Reading a minibinder's interface with a deazaflavin-dependent oxidoreductase

The target, a deazaflavin-dependent oxidoreductase of the nitroreductase family: MLLDLWRRQVRWMYRTGRPNALARFLNGLSARQYAAGLAPAHWVTLEVPGRRSGRLLAVPLVVADHDGGRYLVSMLGERVNWVANVRAAGGRAVLRHGRPEPVRLVDVPVPDRPPILRRHLALAPGARPHVPVDRHAPEAEFARIAADLPVFRILPDPPA

The starting design, a 77-residue minibinder: MTKDEIYKRLMRAVFRMMEAAAAEDDEAEERYWKTARRLLKELLKAPDFSEGEFLKALLAMFQATGASDVFGGLSDD

Predicted starting complex, target first:
Amino acid sequence: MLLDLWRRQVRWMYRTGRPNALARFLNGLSARQYAAGLAPAHWVTLEVPGRRSGRLLAVPLVVADHDGGRYLVSMLGERVNWVANVRAAGGRAVLRHGRPEPVRLVDVPVPDRPPILRRHLALAPGARPHVPVDRHAPEAEFARIAADLPVFRILPDPPA
Amino acid sequence: MTKDEIYKRLMRAVFRMMEAAAAEDDEAEERYWKTARRLLKELLKAPDFSEGEFLKALLAMFQATGASDVFGGLSDD
């Protein structure tokens, strides 16, 4: 009963594609926890300046690993704030999991996205109900949605 | 068990579930998810359950369901 009500509340918090105040609060706590390294290594906090406010924003994300590369994925598509802020910053940001890691985020071409999207879906159980492709599906199924889902490769960006 | 001990075990179960997901171990992922649900029920039944314990339970379930990754894309600019 309570867990079913909780699942309905989470779907309510997300039903418009936008978080309500409670979801924003819980995201803030998660961002602090992941930035402190208090989660498995794939769970990190992205720090990037807001393109309009200039304030440093902290976004809890998961890093997808694939063939020796590390990637960030937007399962909500191109029209999300962290993607826009990353692009406004020229791909420069900081990933934090205990320690700051300066990075450059580079777009992955559409044909290369499918295996990364699958890996992200494996890592992110909460995204699974909202994506029309099962995490066990062949890569061809991911290719059908790849153009709509930005993927960034994580590269080092050491201080000059 | 105290409320603090239940909470710590709940967060450990969520941590283990995340590790199992990363390892793509579906059986372990499901097992830790079931453990997290059981510990959440125990936390909510505890005598002296407080507003602070409710927030702890919400955070644990928010992370266990992966909602933080989904909602992270929608944060303020």
């Amino acid at each position: 009963m309570l867990l079913d009500l909780w699942r309905r509340q989470v779907r309510w918090m997300y039903r418009t594609g936008r978080p309500n105040a409670l979801a924003r609060f819980l995201n803030g706590l998660s961002a602090r926890q992941y930035a402190a390294g208090l989660a498995p290594a794939h769970w990190v906090t992205l720090e990037v300046p807001g393109r309009r406010s200039g304030r440093l924003l902290a976004v809890p994300l998961v890093v997808a690993d694939h063939d020796g590369g590390r990637y960030l994925v937007s399962m909500l598509g191109e029209r999300v704030n962290w993607v826009a802020n990353v692009r406004a910053a020229g791909g420069r940001a900081v990933l934090r999991h205990g320690r700051p890691e300066p990075v450059r985020l580079v777009d992955v071409p559409v044909p290369d996205r499918p295996p990364i999207l699958r890996r992200h879906l494996a890592l992110a159980p909460g995204a699974r109900p909202h994506v029309p492709v099962d995490r066990h599906a062949p890569e061809a199924e991911f290719a059908r949605i790849a153009a709509d889902l930005p993927v960034f490769r994580i590269l080092p960006d050491p201080p000059a | 068990m105290t409320k603090d001990e239940i909470y710590k075990r709940l967060m450990r179960a969520v941590f283990r579930m995340m590790e199992a997901a990363a390892a793509e171990d579906d059986e372990a992922e499901e097992r830790y998810w079931k453990t997290a649900r059981r510990l959440l029920k125990e936390l909510l039944k505890a005598p002296d359950f407080s507003e602070g314990e409710f927030l702890k339970a919400l955070l644990a379930m928010f992370q266990a369901t992966g909602a933080s990754d989904v909602f992270g894309g929608l944060s303020d600019d």

At the outset, binder helix 3 lies against a largely nonpolar helical surface of the target, including W6, L26 and L29. Helix 4 reaches the target's P60 and V62, while acidic residues in and just before helix 2 meet target arginines R118, R119, R128 and R135.

Nothing here was measured: structures and outcomes alike come from a model. Each round makes substitutions in the reference, the best design so far, and is judged against it.

1. Binder M18, in helix 1, rests on target P40 and W43, while G72, in helix 4, only grazes the target around N27 and P60. What do M18Q and G72S do together? Prediction: They stabilize the modelled complex, and this design becomes the reference. Q18 keeps the W43 contact, although helix 1 loses its packing on P40. S72 lies against target V59 and hydrogen-bonds to N27 and the P60 backbone. A small hydroxyl plausibly suits this polar gap, but neither substitution is tested alone.

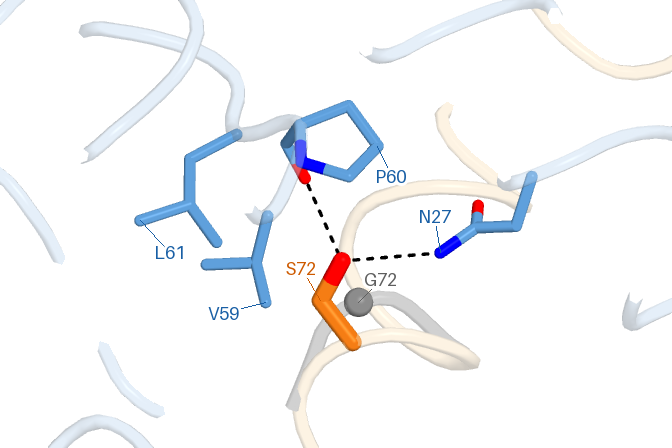
G72S beside target N27, V59 and P60, with the old side chain gray, the new one orange and target residues blue. These views use one predicted model apiece and draw its polar contacts as dashes; the text counts only contacts that most of the models share.

2. Binder W33, in helix 2, has no consistent partner on the target, and D76, in the tail, brushes target N81. How does W33V with D76Q fare? Prediction: The design is less likely to bind, by the model. Neither new residue adds a contact, and binder S68 and D69 lose interactions with the target's P60–V62 strand. Removing the large tryptophan may disturb the binder's own packing, though the contacts leave the cause open.

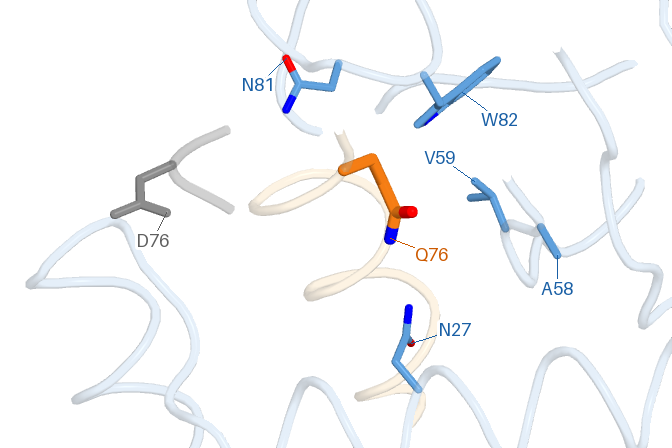
D76Q near target N81 and W82, with the old binder laid onto the new pose.

3. In helix 3, binder F62 presses on target L26 and N27; in the tail, the backbone of S75 hydrogen-bonds to target N81. What follows from F62H and S75N? Prediction: The pair is superior by the score and joins the reference. H62 still packs against L26 and now hydrogen-bonds to N27, as does the backbone of binder S68. N75 merely skims target R24. A polar ring seems suited to this border between leucine and asparagine, though the credit cannot be divided.

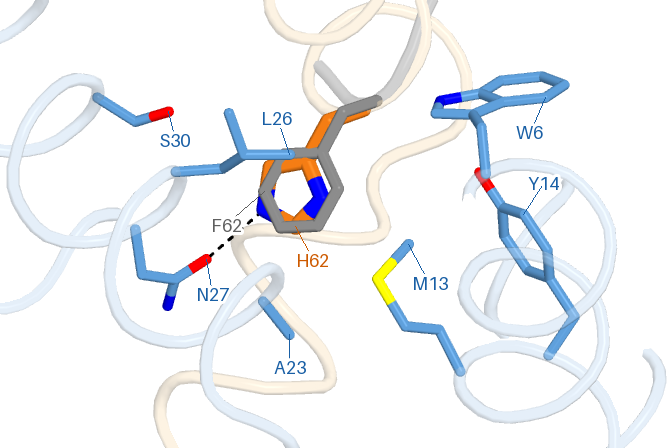
F62H among target L26, N27 and S30.

4. Binder L58, in helix 3, makes only light contact with target L26. What happens with L58F? Prediction: The larger side chain is expected to destabilize the complex. F58 packs against target W6 and L26, but binder S72 loses its hold on target N27 and V59, and binder L74 leaves target P19. The ring may fill its own space at the cost of shifting helix 4.

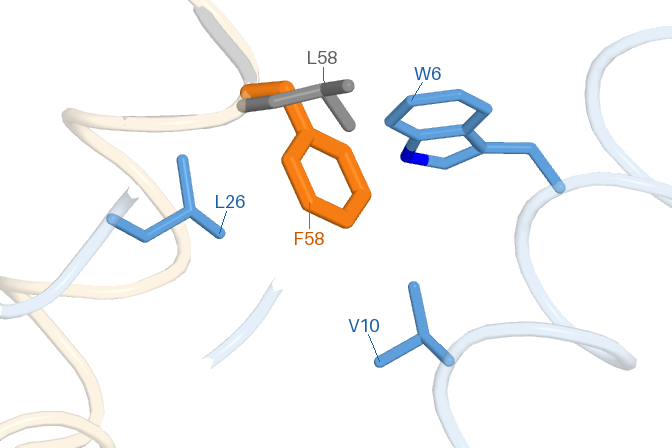
L58F beside target W6, V10 and L26.

5. Binder A21, in helix 1, lies just within reach of target R119, A122 and P125. How does A21M compare? Prediction: By the score, it is inferior. M21 settles on target L123 and P125, and new contacts appear elsewhere, but the salt bridge from binder E24 to target R118 disappears. The longer side chain may displace the neighboring loop, trading away a useful charge pair.

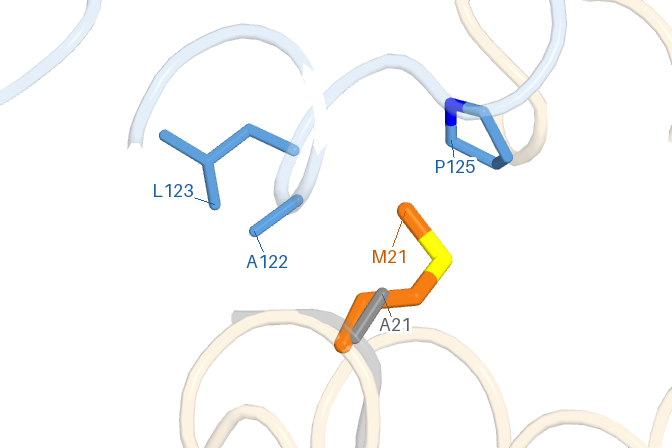
M21 replacing binder A21 near target A122, L123 and P125.

6. Binder S68, in helix 4, touches target P60, hydrogen-bonds to Y34 and bonds through its backbone to N27. What is the effect of S68G? Prediction: The score is essentially unchanged, so the reference keeps its serine. G68 gives up Y34 and P60 but retains the backbone bond to N27. The side chain apparently contributes little on balance.

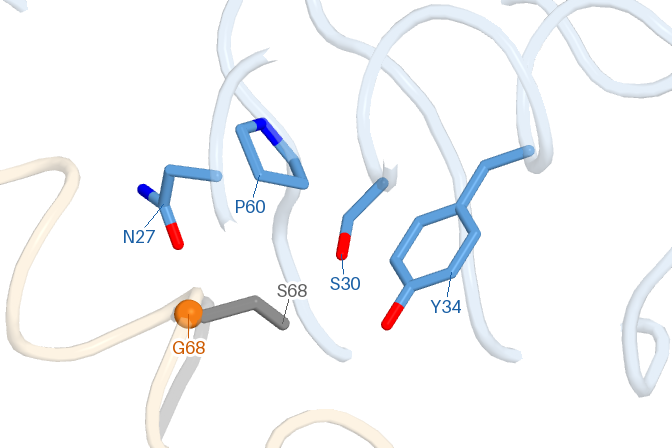
S68G with target N27, Y34 and P60.

7. Binder D26, in helix 2, forms a salt bridge with target R135 and a hydrogen bond with H136. Binder L74, in helix 4, sits against target P19 and L76. Where do D26E and L74S lead? Prediction: This variant is less likely to bind, by the model. E26 preserves both polar interactions and adds packing, whereas S74 hardly reaches P19. Either the lost nonpolar contact or the longer acid could be responsible.

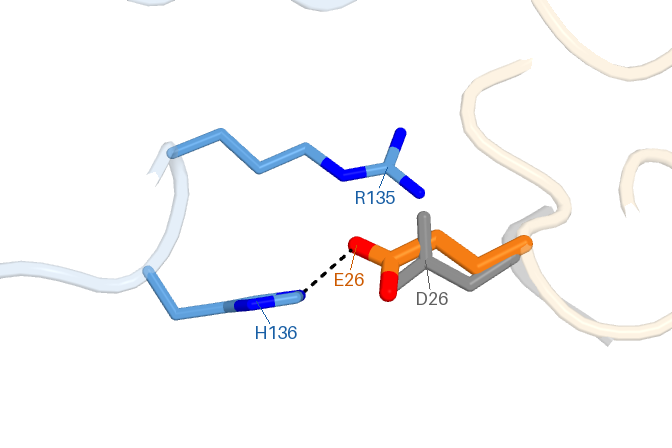
D26E facing target R135 and H136.

8. The reference still has binder L58 lightly touching target L26. What about L58S? Prediction: It is predicted to destabilize the complex strongly. S58 finds a hydrogen bond to target Q9, but the backbone bond from binder S68 to target N27 is among several losses. Since phenylalanine also does worse, this position seems to need both leucine's moderate size and its nonpolar character.

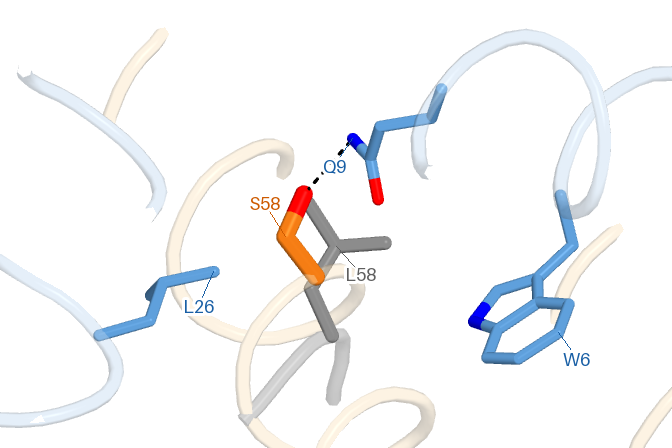
L58S near target W6, Q9 and L26.

9. In helix 3, binder H62 contacts target L26 and N27, while Q63 hydrogen-bonds to target S30 and Q33 and lies against Y34 and W43. What comes of H62V with Q63W? Prediction: The result is far inferior by the score. V62 retains L26, and W63 spreads over target Y34, A39, P40 and W43, but the hydrogen bonds from both positions vanish. Broader nonpolar packing probably cannot repay leaving those polar partners unsatisfied.

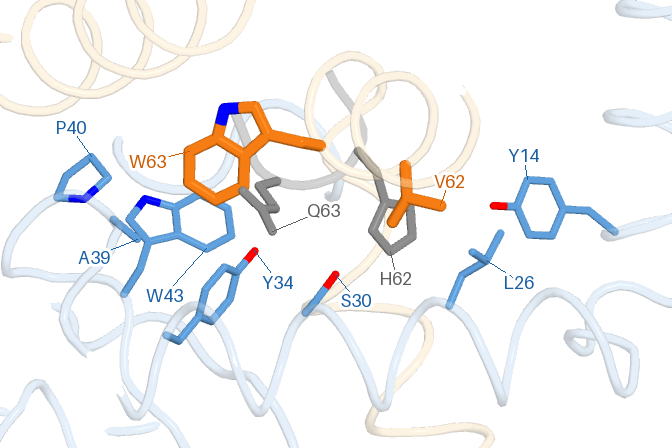
H62V and Q63W among target L26, S30, Y34, P40 and W43.

10. Binder F49, in the loop before helix 3, covers target L2, and V70, in helix 4, meets target A127 and H130. How do F49N and V70I perform? Prediction: Binding becomes much less likely, by the model. N49 has no lasting target contact. I70 adds target L76, but binder D69 loses its hydrogen bond to target H120. Uncovering L2, crowding helix 4, or both could explain the drop.

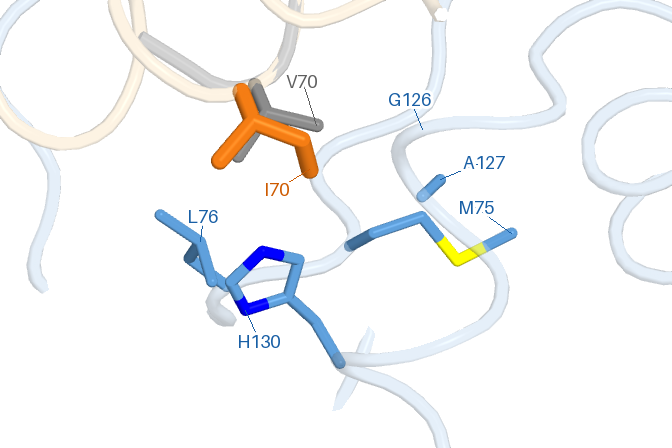
V70I beside target L76, A127 and H130.

11. Binder E29, in helix 2, pairs with target R128, and S72 hydrogen-bonds to target N27 and the P60 backbone. What do E29W and S72G bring? Prediction: Together they severely destabilize the modelled complex. W29 lands on target L3 and P125 without the salt bridge, and G72 loses serine's hydrogen bonds. This fits a useful role for S72, although the missing charge could matter as much.

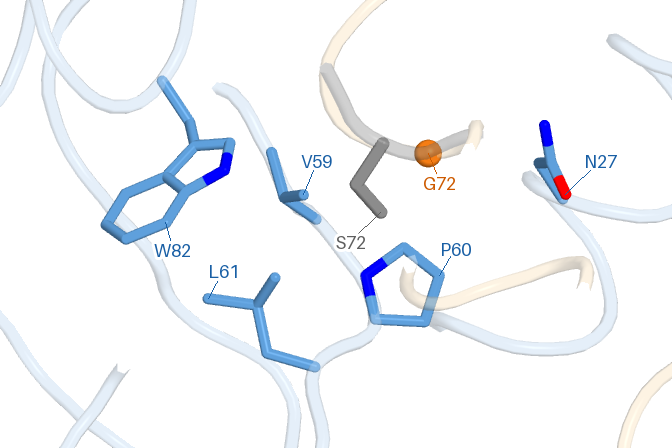
S72G next to target N27, V59 and P60.

12. Binder E24, between helices 1 and 2, forms salt bridges with target R118 and R119. Binder A64, in helix 3, grazes target W43, L123 and P125. What is the outcome of E24L with A64G? Prediction: The score puts it far below the reference. L24 only brushes target A122, and G64 gains nothing. Leucine cannot balance the arginines' charge, a likely cost, and glycine may also loosen the helix.

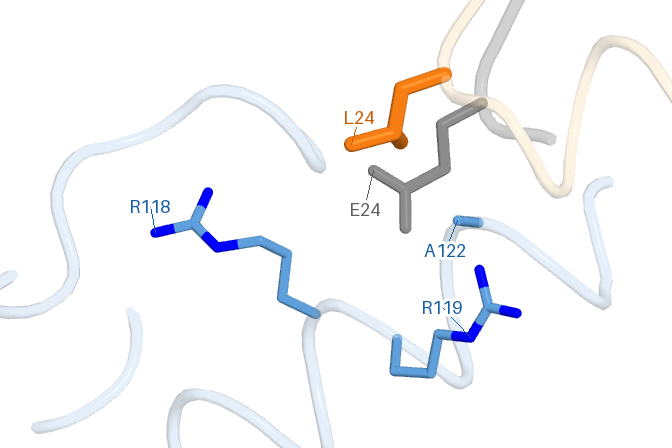
E24L by target R118, R119 and A122.

13. Binder F71, in helix 4, nestles against target P19, A23 and N27. What does F71L change? Prediction: The complex is predicted to be less stable. L71 keeps A23 and N27 but exchanges P19 for target M13, and the bond from binder D69 to target H120 is lost. The broad ring probably seats helix 4 better than a branched side chain does.

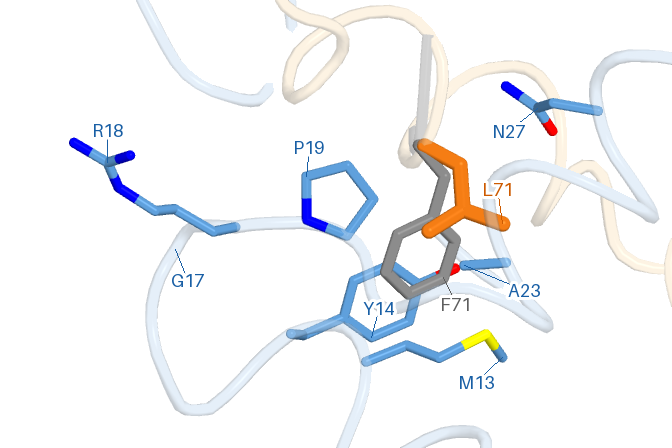
F71L amid target M13, P19, A23 and N27.

14. The binder's last residue, D77, makes glancing contact with target R52 and N81. What does D77E do? Prediction: The design is more likely to bind, by the model, and becomes the reference. E77 forms a salt bridge with target R55 and rests on L57, while the backbone of binder D76 bonds to target N81. The extra methylene apparently brings the same charge within reach of a partner.

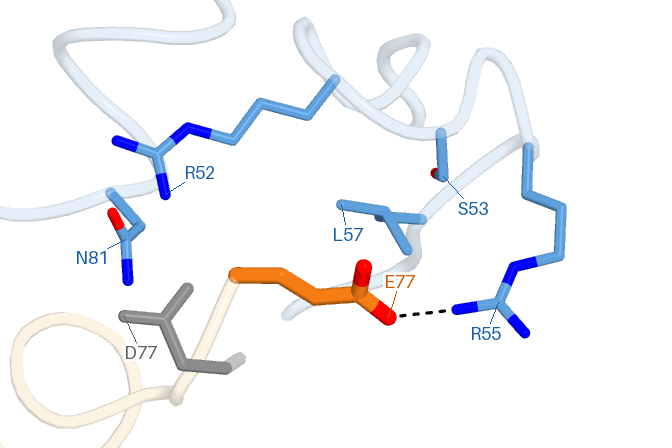
D77E near target R52, R55, L57 and N81.

15. Binder F54, in helix 3, packs against target L2. How does F54L turn out? Prediction: It is markedly inferior by the score. L54 contacts target W6 instead, with no other contact changes to account for so large a drop. The ring may be needed to cover L2 or to support the binder's own core.

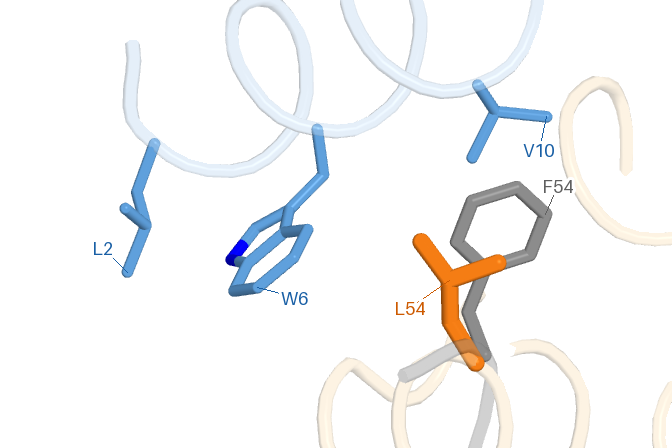
F54L with target L2, W6 and V10.

16. Binder D26 still engages target R135 and H136. What happens when D26E is made alone? Prediction: A large destabilization is computed. E26 keeps both interactions and adds packing, yet binder E77 loses its distant salt bridge to target R55. The local contacts do not explain this result. It does suggest that round 7's decline cannot simply be blamed on L74S.

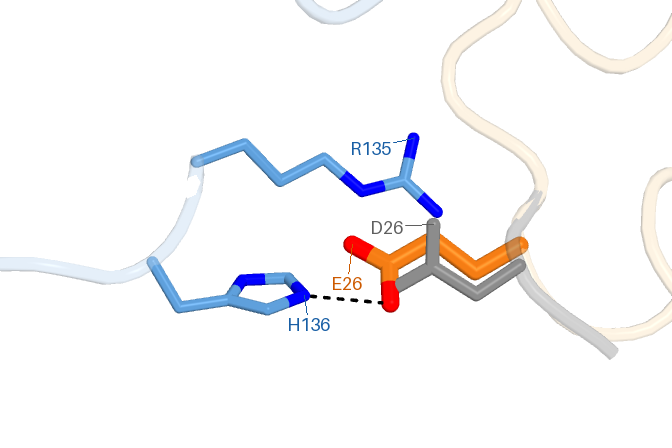
Target R135 and H136 around the D26E substitution.

17. Binder L44, in helix 2, leans on target L3. What is the effect of L44M? Prediction: Binding is about equally likely, by the model, and the reference stays. M44 keeps the L3 contact, although binder F71 slips off target P19. Either flexible, nonpolar side chain seems adequate here.

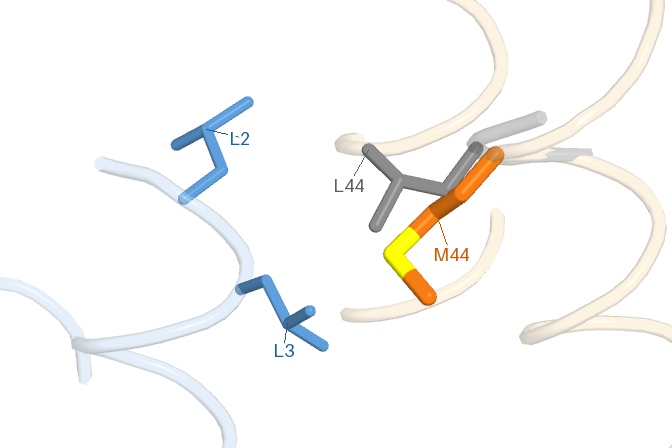
L44M alongside target L2 and L3.

18. In helix 4, binder G73 skims target L76, V80 and W82, and L74 lies on target P19 and L76. What results from G73V and L74K? Prediction: The pair is expected to destabilize the complex greatly. V73 makes only slight contact, K74 holds none consistently, and binder S68 and S72 lose their bonds to target N27. Valine may restrict a backbone that needs glycine, while lysine suits the nonpolar patch poorly; their shares are unknown.

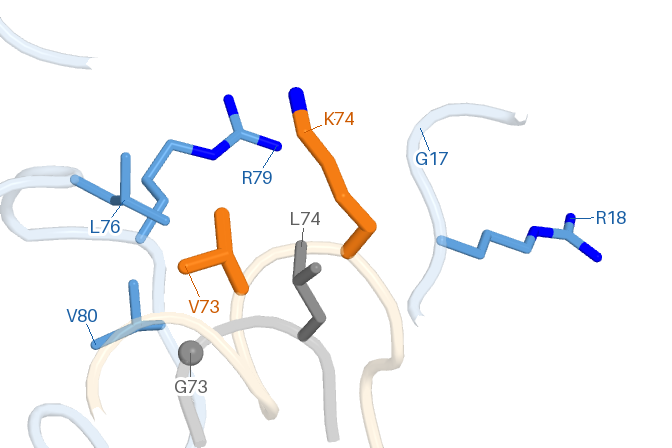
G73V and L74K near target L76, R79 and V80, with the old binder laid onto the new pose.

The best design comes from round 14 and carries M18Q, F62H, G72S, S75N and D77E. It is far superior to the start by the score, and its interface is predicted with confidence.

Its sequence is: MTKDEIYKRLMRAVFRMQEAAAAEDDEAEERYWKTARRLLKELLKAPDFSEGEFLKALLAMHQATGASDVFSGLNDE

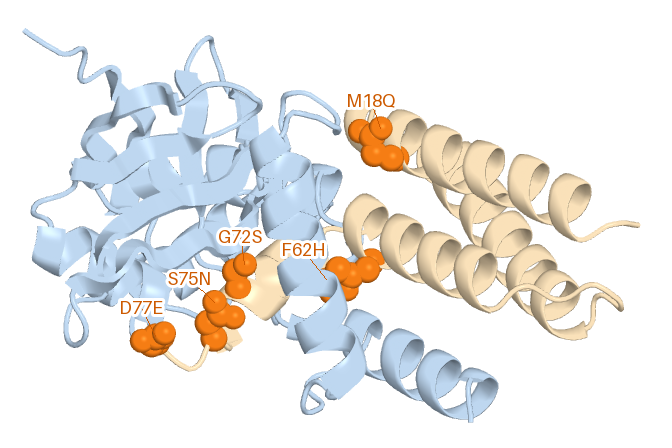
The final complex, with the target pale blue, the binder pale orange and side chains that differ from the start as orange spheres.

The predictions favor closely fitted nonpolar side chains against the target's helices: binder F54 on target L2, L58 by W6, and F71 against P19 and A23. Binder position 44 accepts leucine or methionine. F49 and L74 look worth keeping, though each changes only alongside another substitution.

At the polar center, the favored arrangement has binder H62 and S72 bonding to target N27, and Q63 to target S30 and Q33, again on evidence from paired substitutions. The side chain at binder position 68 appears dispensable. Around the rim, the model favors acids facing arginines: binder E24 with target R118 and R119, D26 with R135, E29 with R128, and E77 with R55. Length matters, with aspartate preferred at 26 and glutamate at 77.

The predictions argue against extra bulk at binder positions 21 and 58, serine at 58, leucine in place of the rings at 54 and 71, and trading hydrogen bonds or salt bridges for nonpolar surface.